Interviewer: Which surface of the target, a DUF2922 domain-containing protein, does this nanobody cover?

The target sequence is METLRYTYLYEVISTGEKSEFSQMATSKEEAAALIVARIADLEFTGEEDIKLGDLIAISKQVGDNYVACEGCAS

The starting binder is QVQLQESGGGLVQAGGSLRLSCAASGSTSLIDEYGWYRQAPGKQRELLASILRDGSTDYADSVKDRFTISRDNAKNTVYLQINSLKPEDTAVYYCNSGWYIDSYGIRIYWGQGTQVTVSS

Folding the sequences together gives this model.
């Protein structure tokens, strides 16, 4: 099973912080779930406080350049 | 929280040089990697160079003979020296920073960009 790096936009609703998080995962759905959980943990808040935005990049390896995601749009 | 501010862009004639700066503030001790990117109108954002905490660097093949990334740890500032500029280098130049949570997750912050315009 191939692991890729998925980069999503996110917002922390309670603080209004908007940024990006890049996660290694086997699918974009797995990446999305991991990102929400990990951001919530880092912010000491619940997953409901994390608004996940667009998938903006997929990379083939850790540290690779961003690769445009065909068909990724909000 | 990390904030990045690029500077040093401007109008320059072909063959000229610029040094771009990226000043980091906030939780800068957490940053593992800085990168420089550019985006021309209608094109995808392109990685140019990166520098790790240990000083190791990596470059895109298209620019490795003309661009040099460096850092000044005392000033929390990363530089991109861009030499032998061509009209094709015209773009907005961005820096970013990454904080590796572990080998699988990276928290990424971007600057707002600085315009570089190369005239013939």

Designer: It covers an exposed strand and a neighbouring helix, mainly with its CDR3 loop, which pairs with the strand backbone to backbone. Every structure and outcome here is a prediction, with no binding measured. Numbering runs sequentially along each chain, without an antibody scheme.

Interviewer: Does the binder bind better with G105L and Y109G?

Designer: No, it is predicted to bind worse. Binder G105 grazes target F21, S22, Q23 and R38, so leucine may crowd that spot, while Y109G removes a side chain that hydrogen-bonds to target E17. The mutant has no reliable pose to check either idea against.

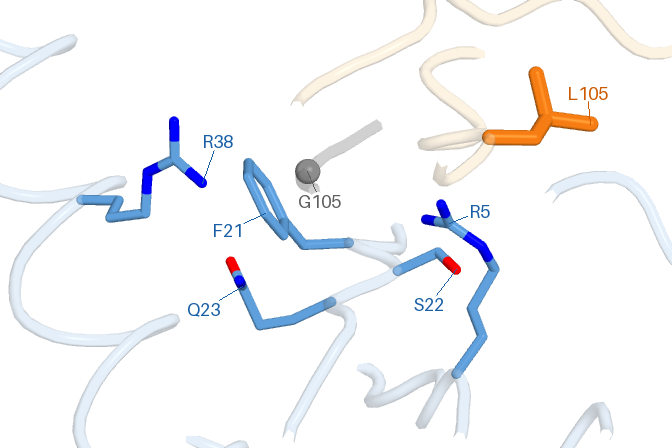
G105L, overlaid on the earlier pose near target F21, Q23 and R38, with the old side chain gray, the new one orange and target residues blue. In every panel, a dashed line is a polar contact in that particular model; the text counts only contacts that most of the models share.

Interviewer: Do D102L and Y104I make it a weaker binder?

Designer: Yes, weaker in the prediction, with an uncertain placement. Leucine cannot keep D102's salt bridge to target R38, and isoleucine may fit target M24 differently from tyrosine. Either could be responsible.

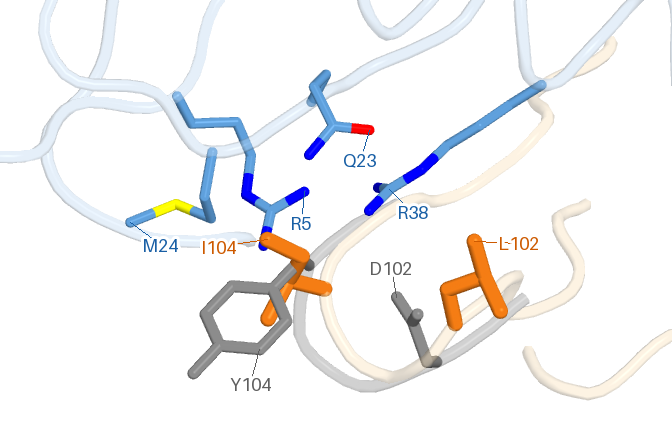
D102L and Y104I beside target Q23, M24 and R38.

Interviewer: Characterise the outcome of I108S with Y109M.

Designer: Impaired binding is predicted. Serine probably gives up I108's packing against target E20, and methionine lacks tyrosine's hydroxyl for bonding to target E17, though the mutant cannot be placed dependably.

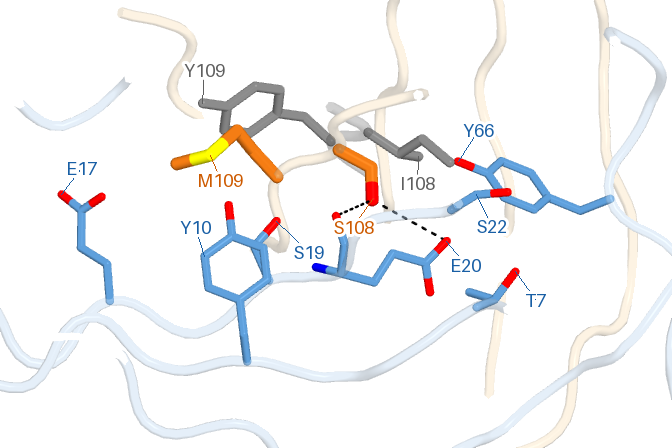
I108S and Y109M near target E17, S19 and E20.

Interviewer: Does the G98Q and Y104D mutant lose or gain affinity?

Designer: It gains a great deal of predicted affinity and becomes the current lead. Binder position 98 makes no lasting target contact either way. D104 keeps tyrosine's backbone bond and packing with target M24, while another backbone bond moves from target Q23 to R5. An acid plausibly suits the nearby target arginines, R5 and R38, but this pair cannot assign the credit.

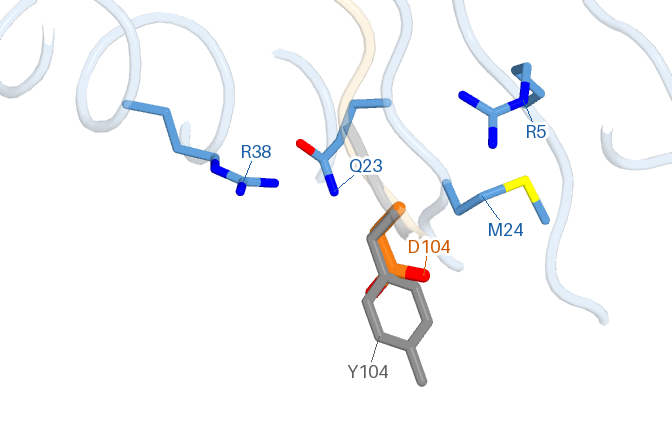
Y104D among target R5, Q23, M24 and R38.

Interviewer: Are R107H and I108Y likely to make it stickier?

Designer: No, likely far less sticky. Histidine keeps a hydrogen bond to target Y10 but loses arginine's salt bridges to target E17 and E43. Binder Y108 adds contacts with target F21 and S22, yet the pose shifts and binder Y109 lets go of target E17 and S19. The lost charge is a plausible cause.

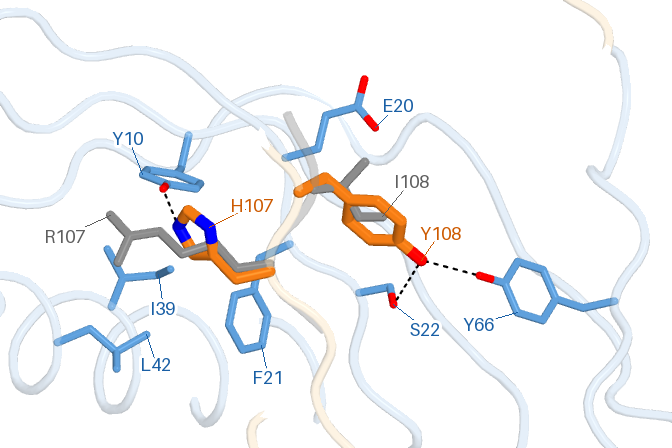
R107H and I108Y near target Y10, E20, F21 and S22.

Interviewer: Is binding better with D58N and I108K?

Designer: No, it is modelled as worse. Binder position 58, in CDR2, has no stable contact before or after, and K108 retains the backbone bonds to target S19 and E20 and the packing on E20. The contacts don't explain the decline.

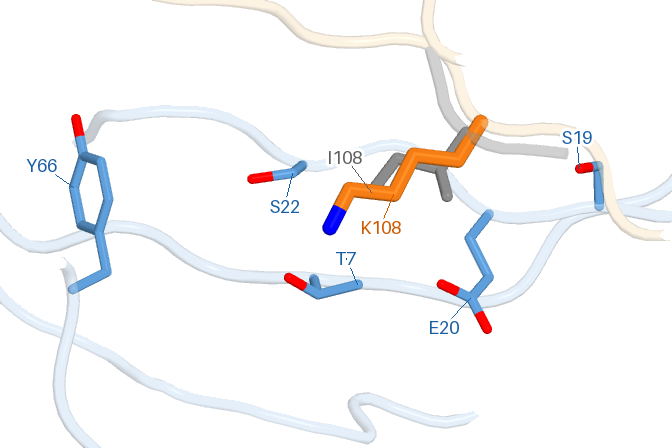
I108K beside target S19, E20 and S22.

Interviewer: Does I106Q weaken binding?

Designer: Yes, computed binding is weaker. The backbone bond to target S22 survives, but packing moves from target R5 to S22, and binder I108 stops resting against target E20. Isoleucine may suit the hydrocarbon stretch of that arginine better than polar glutamine does.

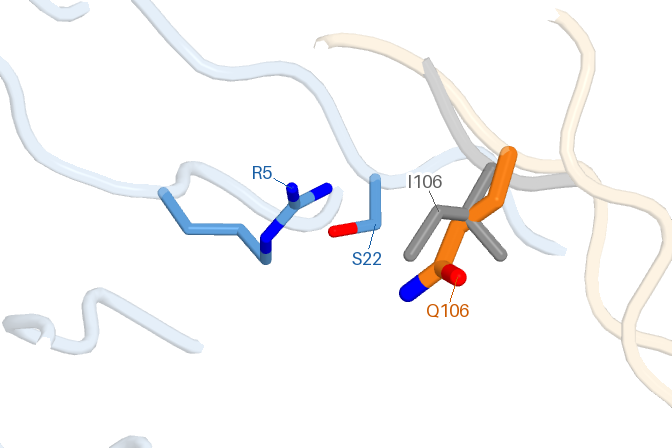
I106Q with target R5 and S22.

Interviewer: How would you characterise D102E?

Designer: Predicted binding improves, making this the current lead. Binder residue 102 trades its salt bridge with target R38 for packing. Binder D104 gains hydrogen bonds to target Q23, and binder Q1 gains one to target E43, while backbone bonds to target R5 and binder W110's packing on target E20 disappear. The longer side chain may let the loop settle more favorably.

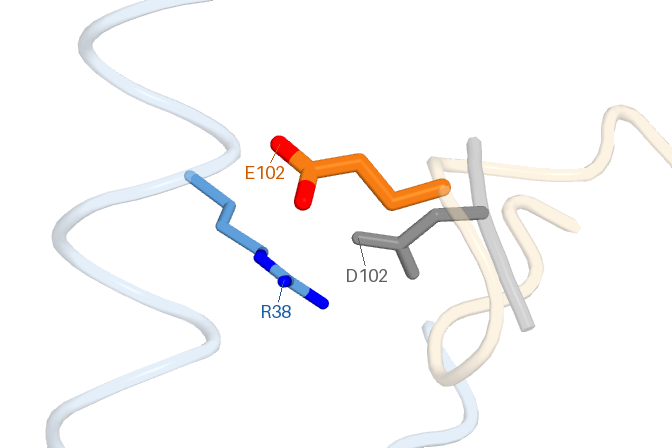
D102E next to target R38.

Interviewer: Is affinity lost or gained with R107E and I108K?

Designer: A large loss is predicted, and no trustworthy pose emerges. An acid replaces the arginine that pairs with the target's glutamates, so repulsion is likely, although I108K may contribute.

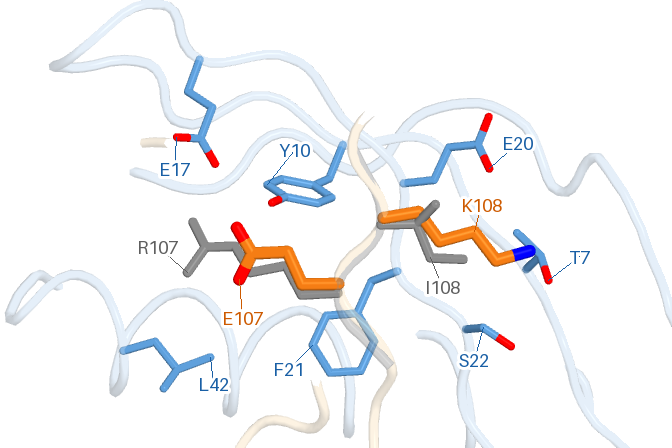
R107E and I108K, overlaid on the earlier pose near target Y10, E17 and E20.

Interviewer: Is restoring tyrosine with D104Y likely to make it stickier?

Designer: No, likely much less sticky. Tyrosine keeps the contacts with target M24 but loses the hydrogen bonds to target Q23 and the salt bridge to target R38 that aspartate makes in the current lead. This single mutation isolates aspartate's value, which probably comes from those polar contacts.

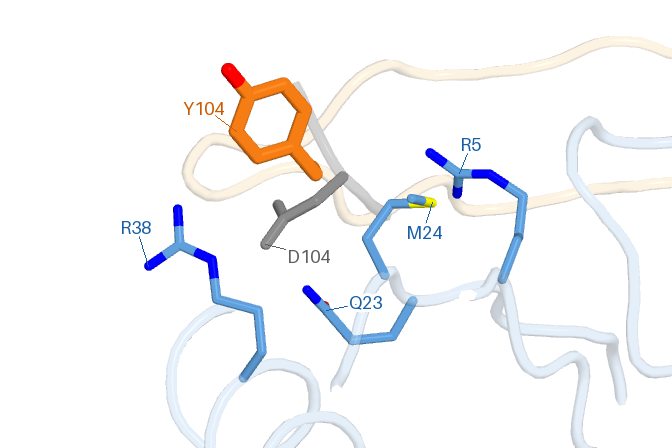
D104Y among target R5, Q23, M24 and R38.

Interviewer: Does it bind better with G105A and I106T?

Designer: No, worse binding is expected. Alanine adds packing against target F21 and Q23, but threonine loses it at target R5, and binder Q1 loses its bond to target E43. Either reduced loop flexibility or the missing isoleucine could account for it.

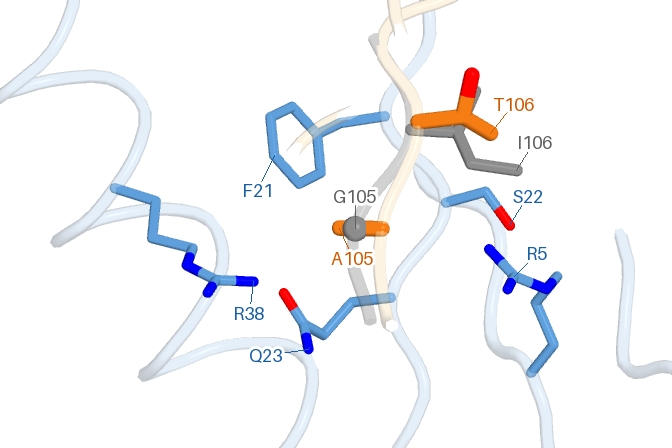
G105A and I106T near target R5, F21, S22 and Q23.

Interviewer: Do W99E and I101V make a weaker binder?

Designer: No, a stronger one by prediction, and both join the current lead. Binder E99 only brushes target L42, where tryptophan packs, while V101 keeps target F21 and L42 and adds R38. Binder R107 gains packing on L42 but loses its bond to target Y10, and binder Q1 and I108 also shed contacts. Less bulk may seat the loop better against the helix, though neither mutation is isolated.

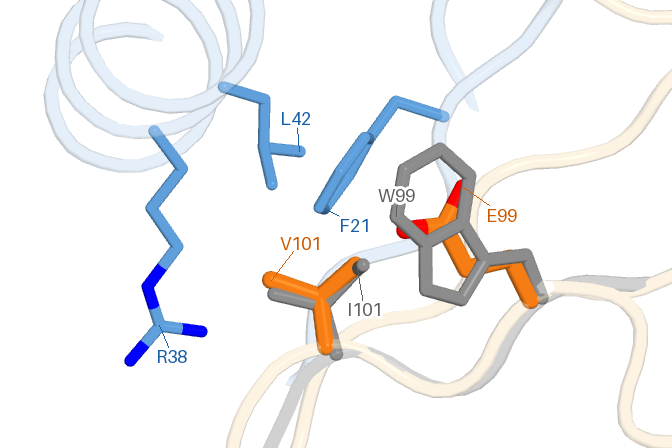
W99E and I101V beside target F21, R38 and L42.

Interviewer: Characterise binding with I106W and I108T.

Designer: It is severely impaired in the prediction, with no dependable pose. Both isoleucines pair with the target strand through their backbones. Bulky tryptophan or the more polar threonine might upset that pairing.

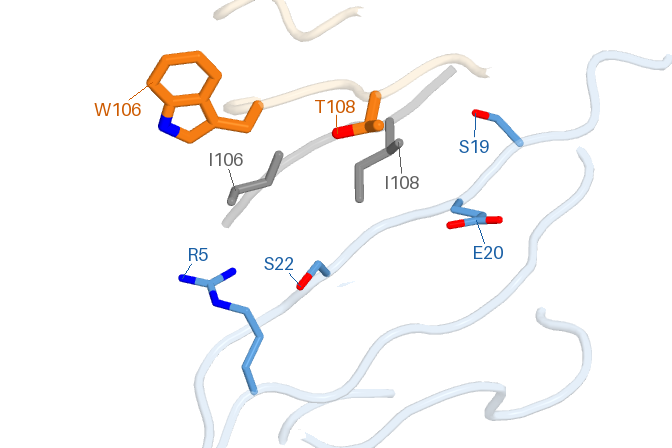
I106W and I108T, overlaid on the earlier pose near target R5, S19, E20 and S22.

Interviewer: Does the D104Y and R107K mutant lose or gain affinity?

Designer: Its computed affinity falls sharply. Lysine forms salt bridges with target E17 and E43, though it loses packing on L42. Tyrosine again forfeits aspartate's bonds to target Q23 and R38. Since D104Y is costly alone, lysine cannot be judged here.

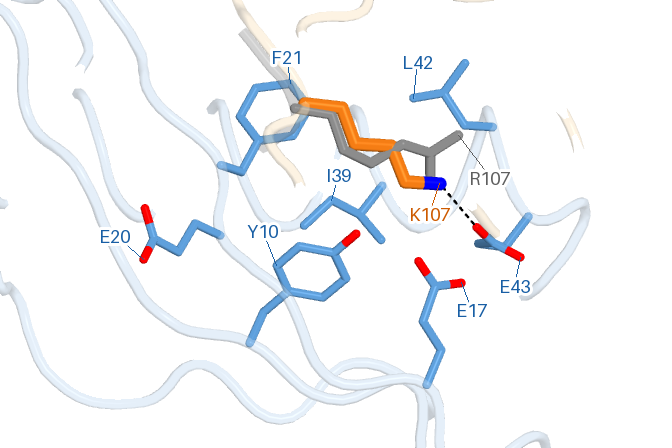
R107K near target E17, F21, L42 and E43.

Interviewer: Are I106D and R107Y likely to make it stickier?

Designer: No, likely far less sticky. Aspartate gains a salt bridge to target R5, but tyrosine replaces the one to target E43 with a hydrogen bond. Binder D104 also releases target Q23, and binder E102 leaves target R38. The new charge pair apparently cannot offset these losses.

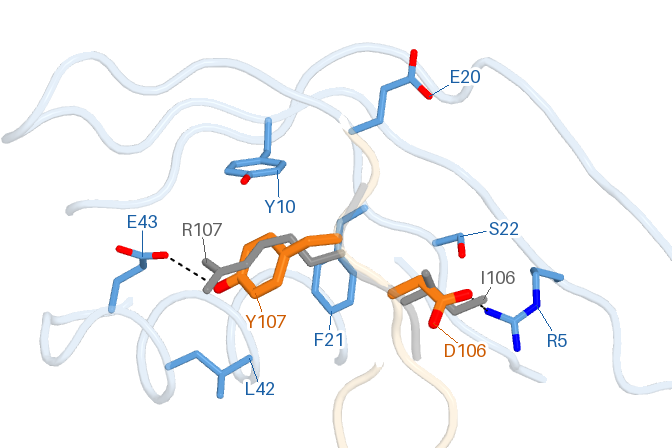
I106D and R107Y with target R5, Y10, F21 and E43.

Interviewer: Is binding better with G105E and I108H?

Designer: No, it is predicted to be far worse. Glutamate may be too large for glycine's place against the target strand, but the pose is unresolved and histidine's share is unknown.

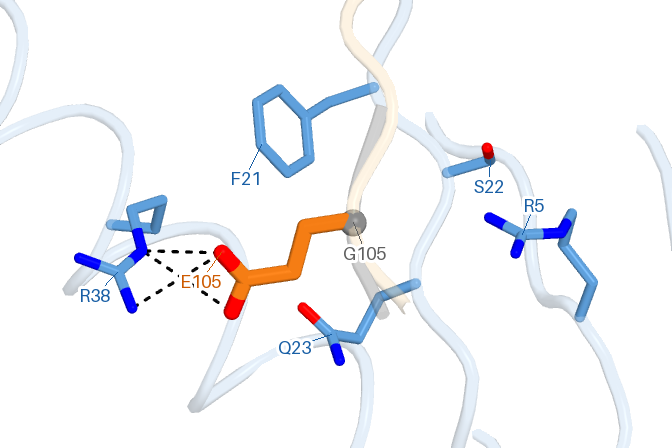
G105E among target F21, S22, Q23 and R38.

Interviewer: Do E99R and G105S weaken it?

Designer: Yes, modelled binding is weaker. Binder residue 99 still only skims target L42. Serine packs against target F21 and Q23 and hydrogen-bonds to R38, while binder R107 trades target L42 for Y10. Reversing the charge or replacing glycine may cost more than those contacts return.

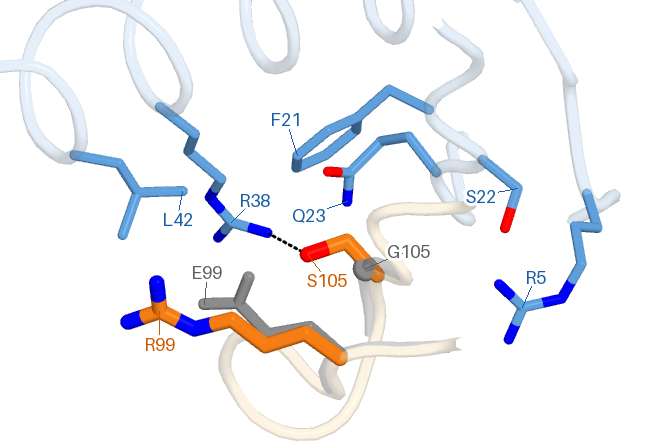
E99R and G105S near target F21, Q23, R38 and L42.

Interviewer: Which design comes out best overall?

Designer: The one carrying G98Q, W99E, I101V, D102E and Y104D. It has a confidently modelled interface and is predicted to bind far better than the start.

Its sequence is QVQLQESGGGLVQAGGSLRLSCAASGSTSLIDEYGWYRQAPGKQRELLASILRDGSTDYADSVKDRFTISRDNAKNTVYLQINSLKPEDTAVYYCNSQEYVESDGIRIYWGQGTQVTVSS

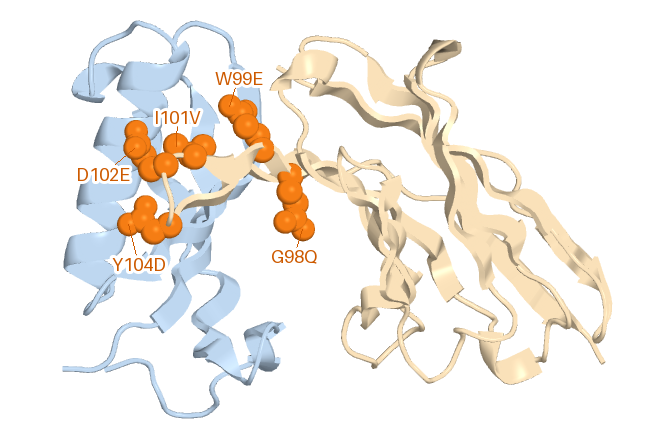
The final complex, with the target pale blue, the binder pale orange and side chains that differ from the start as orange spheres.

Interviewer: What does this target want from a binder?

Designer: The predictions favor a CDR3 whose positions 104, 106 and 108 pair their backbones with target M24, S22 and E20. Single mutations give the clearest side-chain preferences: aspartate over tyrosine at binder 104, beside target Q23 and R38; glutamate over aspartate at 102, against target R38; and isoleucine over glutamine at 106, against target R5.

Paired mutations more tentatively favor a compact hydrophobic residue at binder 101 against target F21 and L42, glycine at 105, a positive charge at 107 facing target E43, isoleucine at 108 and tyrosine at 109 reaching target E17. The predictions discourage adding a side chain at 105, removing the charge at 104 or 107, and gaining a local contact at the expense of others along the loop.